Scientist: The target is a bacterial transcriptional accessory protein, possibly just one domain of it. Target sequence: MAFPLDPRDKIETFEFDPRVKTPEDLVTGMELPGIVTNITNFGAFVDIGVHQDGLVHISQLAYRFVKDPNEVVKLHQHVRVKVLEVDRRRHRISLTMKF

Scientist: The binder is an antibody Fv, a heavy chain (H:) paired with a light chain (L:). Starting sequences: VH: QVQLVQSGSELKKPGASVRISCKASGYTFTDYDMNWVRQAPGQGLEWMGWIIVKWGALTYAQAFTGRFVFSLDTSVNTAYLQINSLEAGDTAVYYCARENEDQGAAFGYWGQGTLVTVSS VL: QSALTQPPSASGSPGQSVTISCTGTSSDVGKLKGVSWYQQHPGSAPKLIIYEVNKRPSGVPDRFSGSKSGNTASLTVSGLQAEDEADYYCSSEAETMSLVFGGGTKLTVL

Backbone model:
Amino acid sequence: MAFPLDPRDKIETFEFDPRVKTPEDLVTGMELPGIVTNITNFGAFVDIGVHQDGLVHISQLAYRFVKDPNEVVKLHQHVRVKVLEVDRRRHRISLTMKF
Amino acid sequence: QVQLVQSGSELKKPGASVRISCKASGYTFTDYDMNWVRQAPGQGLEWMGWIIVKWGALTYAQAFTGRFVFSLDTSVNTAYLQINSLEAGDTAVYYCARENEDQGAAFGYWGQGTLVTVSS
Amino acid sequence: QSALTQPPSASGSPGQSVTISCTGTSSDVGKLKGVSWYQQHPGSAPKLIIYEVNKRPSGVPDRFSGSKSGNTASLTVSGLQAEDEADYYCSSEAETMSLVFGGGTKLTVL
């Protein structure tokens, strides 16, 4: 039984998806909440709760041409991402924000 | 029998452009990332960035986010490096390199290198 | 001024062992994830001789070995031969998914 939230409480909270705890739990096509942890010239790194950041390549940030990832995301921003690929050999999780 | 064959040496003037090709054979081109590495005369190796060939994703090292353009033509298993607005400091040997089968950050296969000389 | 520091030179006599160090100098590369070593003779492309700290590709003699301790990786060339005279580069993957090469070490066989 859950207690109703007070409608006057405007607290934004973040929780990782409980379905995933390690990269082995990831499946292509999963939609997950994440937090932007780093921004580079080629994309944004996103923590999705699996102890390894994924990369949203700059081409995957928006449906438009993006010259600078800071135009679309900022450090510590809460985002939603979709898993494109998990490559364990390269220790790489590929994510998209285009969905 | 993985093989990377690069285009021949180039002599260019400042302000011109050059495009270096790297034709791959002996493996499925889209299964492995391609990298570009620069070596100026008498200098060390400098990683320029990589291409995630499967997705066509172009990833540049910070120093190479301007005049340097990566591209692919998967119909002929070829990666390209274009250098625009050439400067004398672009004189170097440019290598393409493919990641090793066991670890993506290790380059087990290299092209023979392409010397670009920029001179007035 | 690479984030991976190598000595600029090393030397040894035939039959001896030589160790070349590679030290991560920033938080990004200090963990030395997936250290590789390359050998380069003059006029030739680099050749991968060690990957994942201590693994040898097929065809590389076992007198080449690698190790890591803390922020420093080491390449050891035992039973030194004249053909080992070359430039040696370490590399490591940075946490930002970029790659860094060390500045290189010229190995001279005396």

Scientist: Where does it sit on the target?

Colleague: On strands and loops that mix two kinds of surface. One part is greasy, with target Phe45 and Leu55, and beside it lie Phe42 and His57. The other is strongly positive, with target Arg89, Arg90 and Arg92, and Glu85 nearby. The heavy chain covers most of this, and L:Met97 reaches the greasy part. Residues are numbered sequentially along each chain. Structures and outcomes alike are computed: each effect is inferred from how a structure prediction model rates the interface, and nothing is measured.

Scientist: Round 1 combines H:p.Tyr32Asp, H:p.Thr59Phe and L:p.Met97Asp. What do they do to binding?

Colleague: Together they are predicted to impair it greatly, so the working design stays as it is. H:Tyr32, in CDR-H1, lies against target Arg89; H:Thr59, in CDR-H2, against Phe42; L:Met97, in CDR-L3, against Phe45, Leu55 and Arg92. The variant's modelled pose is too uncertain to show replacement contacts. One likely problem is the acid at L:97, which sits poorly beside Phe45 and Leu55.

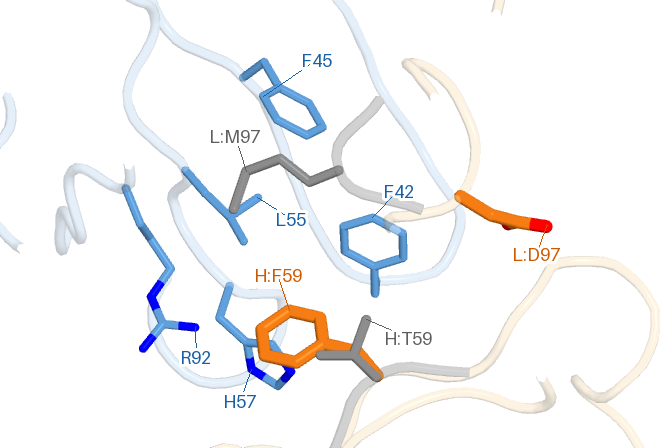
L:p.Met97Asp and H:p.Thr59Phe laid onto the earlier pose, old side chains gray and new ones orange, with target Phe42, Phe45, Leu55, His57 and Arg92 in blue. These views use one predicted model apiece and draw its polar contacts as dashes; the description keeps to bonds found in a majority of the models.

Scientist: Round 2 has H:p.Ile52Ala, H:p.Ala57Val and H:p.Glu99Asp. Are they likely to be harmful?

Colleague: Yes, very harmful by prediction, and none is kept. In CDR-H2, H:Ile52 rests on target Arg92 and H:Ala57 on His57. In CDR-H3, H:Glu99 forms salt bridges with Arg89 and Arg90. No trustworthy new contacts emerge. Aspartate keeps the negative charge but is shorter, so it may not reach both arginines as well.

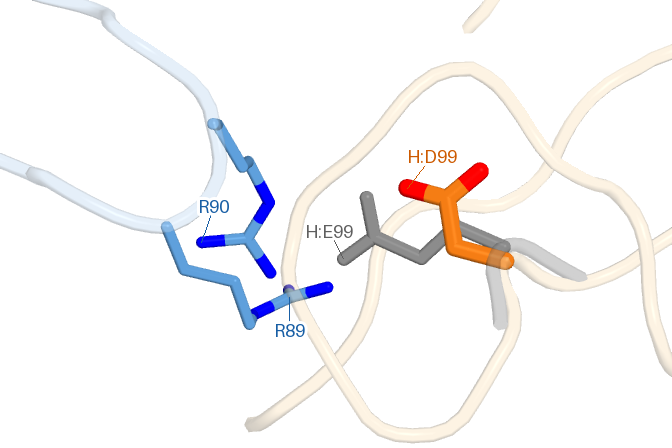
H:p.Glu99Asp laid onto the earlier pose, with target Arg89 and Arg90.

Scientist: Round 3 keeps H:p.Glu99Asp but pairs it with L:p.Thr96Phe and L:p.Met97Pro. Which ranks higher, this variant or the working design?

Colleague: The working design, by a large predicted margin. L:Thr96, in CDR-L3, only grazes target Asn38, Phe42 and Phe45, while its neighbor L:Met97 makes the fuller contact. The new arrangement can't be read with confidence. Proline is compact and rigid, so it probably covers the greasy surface less well than methionine. The trial can't say whether L:Phe96 helps or hurts.

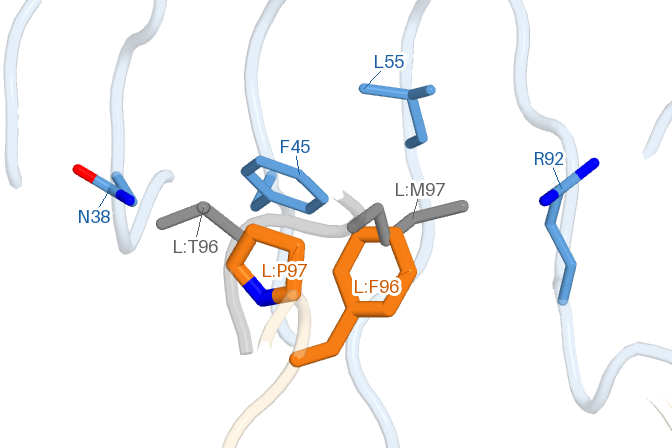
L:p.Met97Pro and L:p.Thr96Phe, with target Asn38, Phe45, Leu55 and Arg92.

Scientist: Round 4 brings H:p.Leu58Asn, H:p.Gly104Asp and L:p.Met97Glu. Do they reduce affinity for the target?

Colleague: Yes, predicted affinity drops sharply, and the working design is unchanged. H:Leu58, in CDR-H2, uses its backbone to hydrogen-bond target His57. H:Gly104, in CDR-H3, just brushes Arg89 and Arg90. The variant's pose is unreliable. As with aspartate in round 1, a charged side chain at L:97 probably suits Phe45 and Leu55 badly.

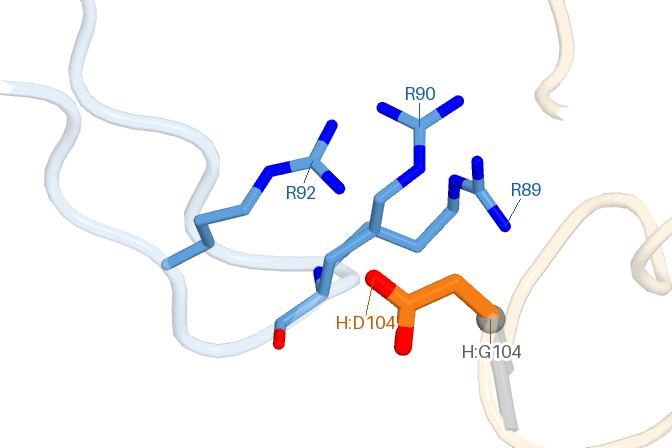
H:p.Gly104Asp laid onto the earlier pose, with target Arg89, Arg90 and Arg92.

Scientist: Round 5 is H:p.Ala57Leu, H:p.Glu101Asp and H:p.Gly104Arg. Is that variant worse than the working design?

Colleague: Yes, much worse by prediction. H:Ala57 is a small contact on target His57, and H:Glu101, in CDR-H3, hydrogen-bonds Arg89 through its backbone. What replaces them is unclear. At H:104, an acid and a base now both sit in failed combinations, so the trouble there may be having any side chain where glycine takes so little room.

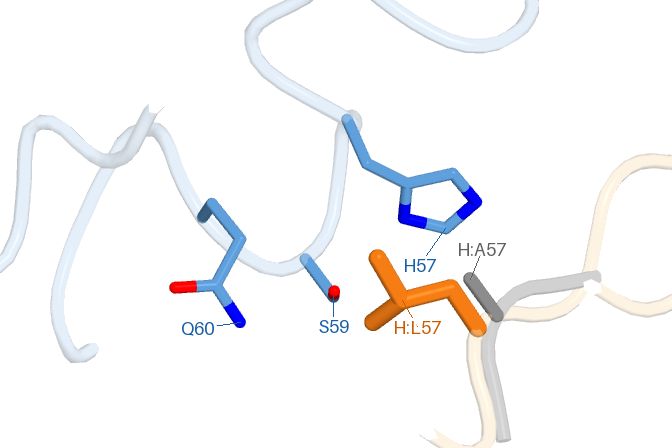
H:p.Ala57Leu, with target His57, Ser59 and Gln60.

Scientist: Round 6 has H:p.Tyr32His, H:p.Ile52Lys and L:p.Thr96Ile. What is their effect?

Colleague: They are expected to impair binding heavily, so all three are dropped. They replace H:Tyr32's contact with target Arg89, H:Ile52's with Arg92, and L:Thr96's light touch near Phe45. The model settles on no dependable new pose. Lysine at H:52 puts a positive charge beside Arg92, and repulsion is a plausible part of the loss.

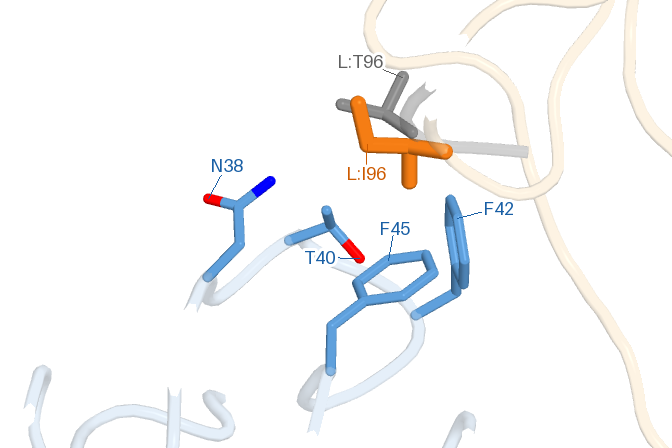
L:p.Thr96Ile laid onto the earlier pose, with target Asn38, Thr40, Phe42 and Phe45.

Scientist: Round 7 joins H:p.Lys54Ala, H:p.Glu101Gln and H:p.Asp102Ser. Likely harmful?

Colleague: Yes, strongly so in the predictions. H:Lys54, in CDR-H2, forms a salt bridge with target Glu85, the acidic spot in this site. H:Glu101 contributes its backbone bond to Arg89, and H:Asp102 only skims that arginine. The variant's contacts are too uncertain to compare. Alanine can't form the salt bridge, which may account for some of the drop.

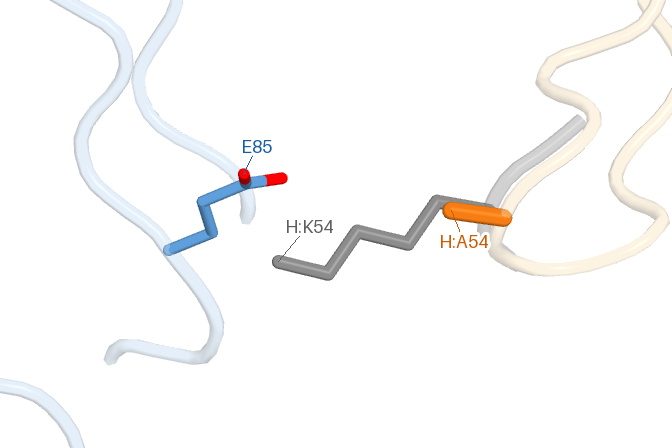
H:p.Lys54Ala laid onto the earlier pose, with target Glu85.

Scientist: Round 8 is H:p.Ile52Asp, H:p.Trp55Ser and L:p.Ala94Pro. How does it rank against the working design?

Colleague: The working design is predicted to bind more strongly, by a plain margin. H:Trp55, in CDR-H2, lightly meets target Leu84 and Glu85, H:Ile52 covers Arg92, and L:Ala94 has no steady contact. The new pose is again doubtful. An acid near Arg92 might look attractive, so charge doesn't explain this. Losing tryptophan's broad aromatic surface may.

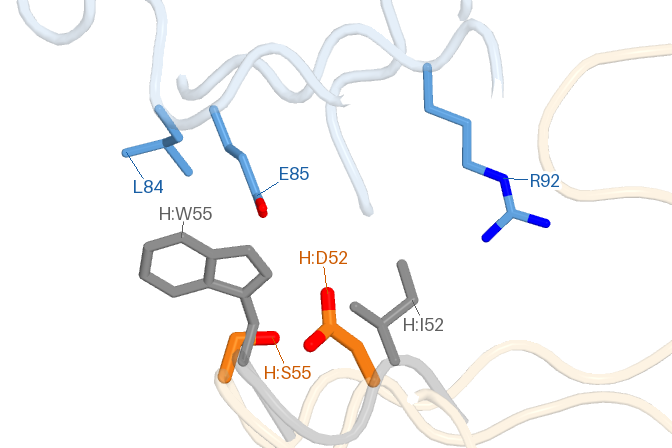
H:p.Trp55Ser and H:p.Ile52Asp, with target Leu84, Glu85 and Arg92.

Scientist: Round 9 has H:p.Asp31Arg, H:p.Ile52Phe and H:p.Leu58Phe. Do they reduce affinity?

Colleague: Yes, markedly, by prediction. H:Asp31, in CDR-H1, hydrogen-bonds target Arg90 through its backbone; H:Ile52 lies on Arg92, and H:Leu58's backbone holds His57. None of these can be traced reliably in the variant. Arginine at H:31 adds positive charge next to Arg90, a likely source of repulsion.

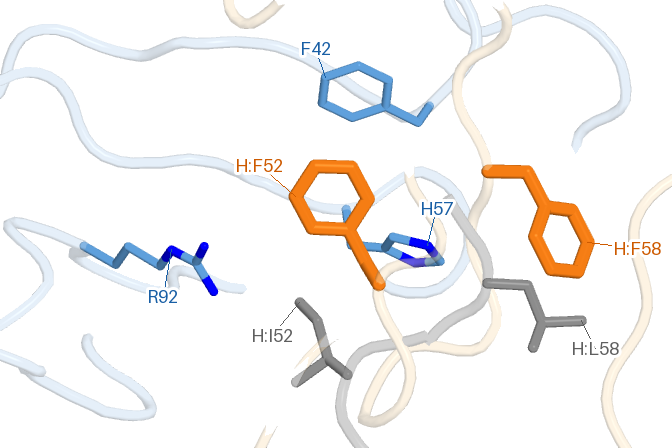
H:p.Ile52Phe and H:p.Leu58Phe, with target Phe42, His57 and Arg92.

Scientist: Round 10 is a single substitution, L:p.Met97Trp. Is it worse than the working design?

Colleague: No, it is predicted to be better, and it joins the working design. Methionine touches target Phe45, Leu55 and Arg92; tryptophan keeps all three and adds Ile93. L:Thr96 also gains contact with Thr40, while H:Glu99 loses its salt bridge with Arg89. Because the change stands alone, the gain belongs to it, probably through tryptophan's larger aromatic surface.

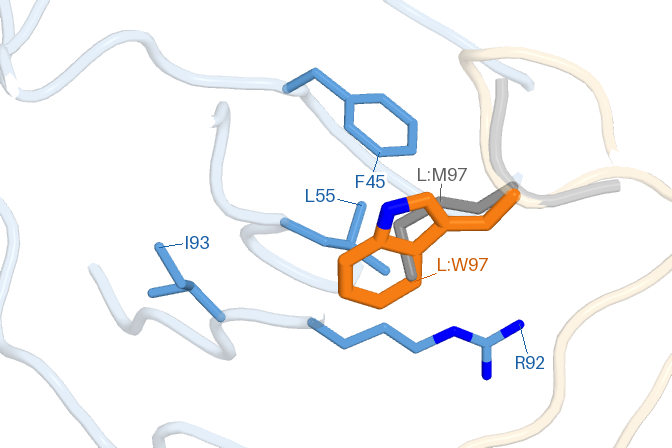
L:p.Met97Trp, with target Phe45, Leu55, Arg92 and Ile93.

Scientist: With L:Trp97 in place, round 11 adds H:p.Ala57Met, L:p.Lys31Leu and L:p.Thr96Tyr. What do they do?

Colleague: They are predicted to enhance binding greatly, and all three carry forward. H:Met57 stays on target His57. L:31, in CDR-L1, has no steady contact before or after. L:Thr96 touches Thr40 and Phe45, whereas L:Tyr96 touches Asn38 and Phe45. H:Trp55 gains Glu85 and Asp87, though H:Thr59 and H:Tyr60 lose hydrogen bonds to His57 and Asn41. Tyrosine's mix of ring and hydroxyl plausibly suits a greasy residue beside a polar one, but the credit is shared.

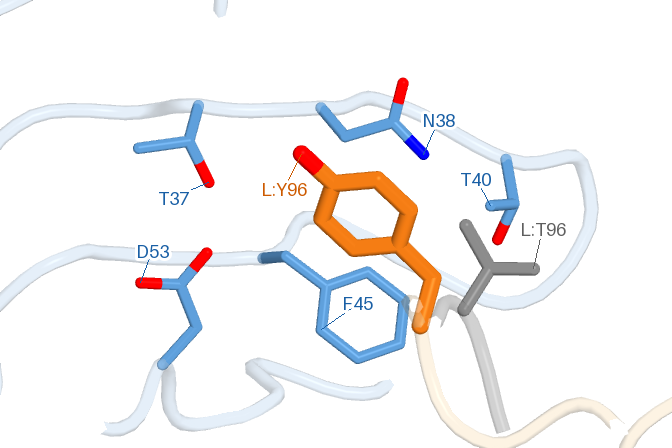
L:p.Thr96Tyr, with target Thr37, Asn38, Thr40, Phe45 and Asp53.

Scientist: Round 12 tries H:p.Asp33Ser, H:p.Glu99Ile and L:p.Trp97Met on that design. Likely harmful?

Colleague: Yes, severely, according to the model, and the working design holds. H:Asp33, in CDR-H1, forms salt bridges with target Arg90 and Arg92, and H:Glu99 forms one with Arg90. L:Trp97 covers Phe45, Leu55, Arg92 and Ile93. The variant's pose can't be trusted. Removing two negative charges that face arginines is a likely contributor, alongside the smaller side chain at L:97.

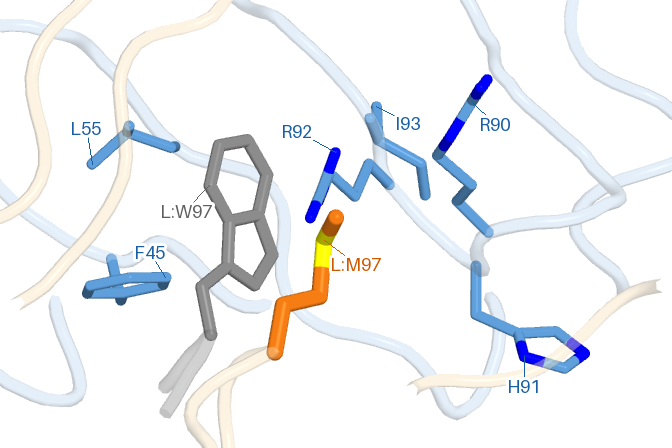
L:p.Trp97Met laid onto the earlier pose, with target Phe45, Leu55, Arg90, His91, Arg92 and Ile93.

Scientist: Round 13 has H:p.Tyr32Trp, H:p.Ile52Tyr and H:p.Asp102Ser. Which is stronger, this or the working design?

Colleague: The variant appears stronger by a plain margin, so all three substitutions are kept. H:Tyr32 only grazes target Arg90, but H:Trp32 lies firmly on Arg89, and H:Ser102 gains a backbone hydrogen bond to Arg89. H:Tyr52 makes a lighter contact with Arg92 than isoleucine does. H:Asp33 also loses its salt bridge with Arg90. Tryptophan's broad ring against an arginine may help, but nothing separates the three.

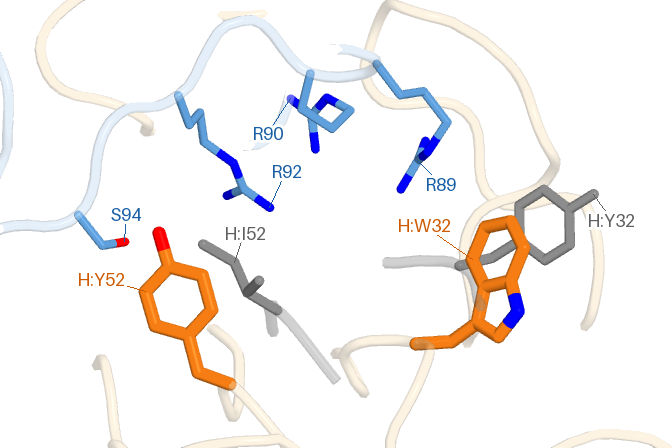
H:p.Ile52Tyr and H:p.Tyr32Trp, with target Arg89, Arg90, Arg92 and Ser94.

Scientist: Round 14 tests H:p.Asp33Tyr alone. Does it reduce affinity?

Colleague: Yes, predicted affinity falls a long way, and here one substitution is responsible. H:Asp33 now has no steady contact, while H:Tyr33 does lie on target Arg92. Yet H:Met57 loses Gln60 and H:Thr59 loses its hydrogen bond to His57. The loss of negative charge near the arginines may also matter, even without a direct salt bridge.

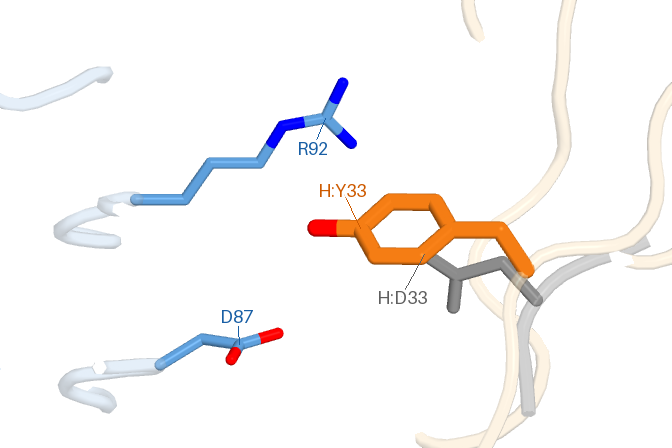
H:p.Asp33Tyr, with target Asp87 and Arg92.

Scientist: Round 15 is H:p.Met57Ala, L:p.Tyr96Phe and L:p.Trp97Pro. Worse than the working design?

Colleague: Yes, far worse by prediction. H:Met57 touches target His57 and Gln60, L:Tyr96 touches Asn38 and Phe45, and L:Trp97 spans Phe45, Leu55, Arg92 and Ile93. No reliable replacements appear. Proline gives up tryptophan's wide aromatic surface, the likeliest single cost, though the other two may add to it.

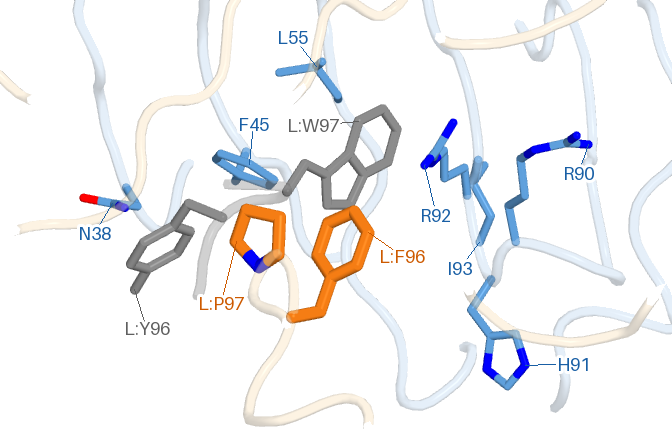
L:p.Trp97Pro and L:p.Tyr96Phe, with target Asn38, Phe45, Leu55, Arg90, His91, Arg92 and Ile93.

Scientist: Round 16 brings H:p.Trp55Arg, H:p.Glu101Tyr and L:p.Tyr96Val. What is their effect?

Colleague: They are predicted to impair binding badly, although this pose can be read. H:Arg55 stays on target Leu84 and forms a salt bridge with Glu85, and H:Tyr101 makes a fuller contact with Arg89. Against that, L:Val96 keeps Phe45 but loses Asn38, and H:Glu99 exchanges its salt bridge with Arg89 for one with Arg92. Valine's smaller, nonpolar side chain may be part of it, but the contacts don't fully explain so large a drop.

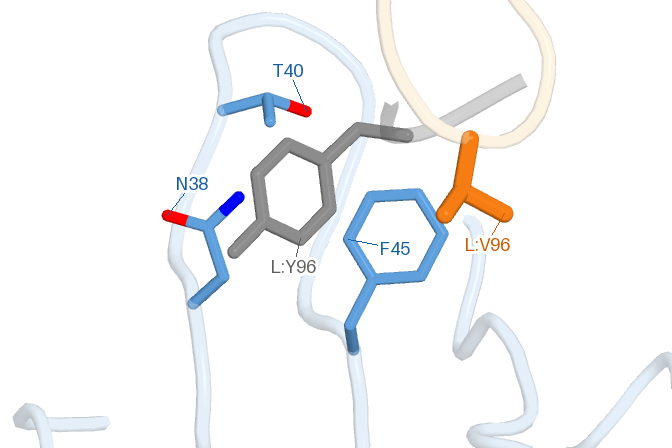
L:p.Tyr96Val, with target Asn38, Thr40 and Phe45.

Scientist: Round 17 has H:p.Leu58Phe, H:p.Thr59Ser and L:p.Trp97Ala. Likely harmful?

Colleague: Yes, very harmful in the predictions, and the working design stands. H:Phe58 keeps the backbone bond to target His57, and H:Ser59 keeps both Phe42 and its hydrogen bond to His57. L:Ala97, however, only grazes Phe45 and loses Leu55, Arg92 and Ile93. That lost surface is the clearest candidate, though the substitutions aren't separated.

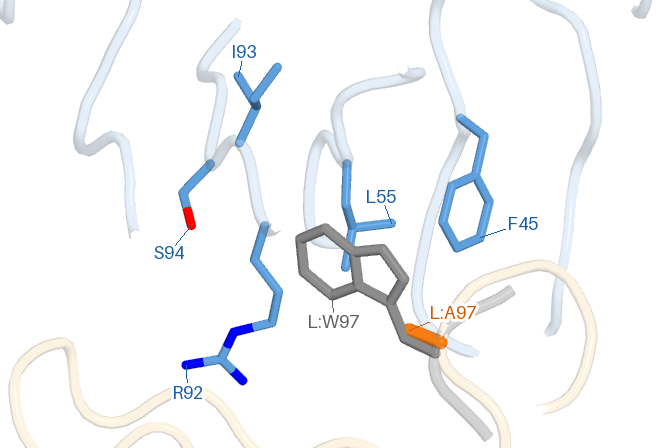
L:p.Trp97Ala, with target Phe45, Leu55, Arg92, Ile93 and Ser94.

Scientist: So which design comes out on top?

Colleague: The one from round 13, predicted to be far better than the start. It carries H:Trp32, H:Tyr52, H:Met57, H:Ser102, L:Leu31, L:Tyr96 and L:Trp97. Final sequences: VH: QVQLVQSGSELKKPGASVRISCKASGYTFTDWDMNWVRQAPGQGLEWMGWIYVKWGMLTYAQAFTGRFVFSLDTSVNTAYLQINSLEAGDTAVYYCARENESQGAAFGYWGQGTLVTVSS VL: QSALTQPPSASGSPGQSVTISCTGTSSDVGLLKGVSWYQQHPGSAPKLIIYEVNKRPSGVPDRFSGSKSGNTASLTVSGLQAEDEADYYCSSEAEYWSLVFGGGTKLTVL

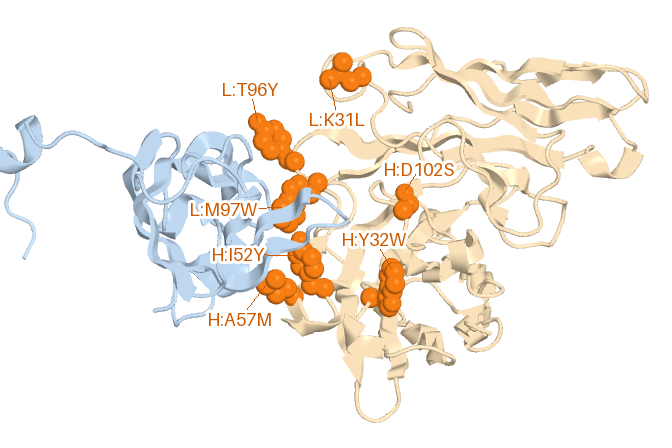
The whole final complex, target pale blue and binder pale orange, with side chains that differ from the start as orange spheres.

Scientist: What does this target want from a binder?

Colleague: The predictions favor a large aromatic at L:97, over target Phe45, Leu55, Arg92 and Ile93. Tryptophan there is the best-supported choice: it helps on its own, and every combination with a smaller or acidic residue in its place does badly. Beside it, tyrosine at L:96 fits Asn38 and Phe45, though its gain is shared with other substitutions.

Scientist: And on the arginine side?

Colleague: Keep negative charge there. H:Glu99 bridges Arg89 and Arg90 in the final model, and combinations that shorten it or remove its charge fail. H:Asp33 is worth keeping too, since tyrosine alone is costly there. L:Glu93, never varied, also pairs with Arg90. Tryptophan at H:32 looks favorable against Arg89, with its credit shared.

Scientist: What about CDR-H2?

Colleague: H:Lys54 answers Glu85, H:Trp55 covers Leu84, and H:Met57 reaches His57 and Gln60; their replacements lose, but always in company. The backbone bond from H:Leu58 to His57 survives phenylalanine, so that contact alone doesn't settle which side chain is best.

Scientist: What should a designer avoid?

Colleague: The predictions disfavor acids or small residues at L:97, and they give reason for caution about added positive charge near the arginines and any side chain at H:Gly104. Those last two warnings rest on combined substitutions, so they are leads to test one at a time. Whether any of these designs really binds remains unknown.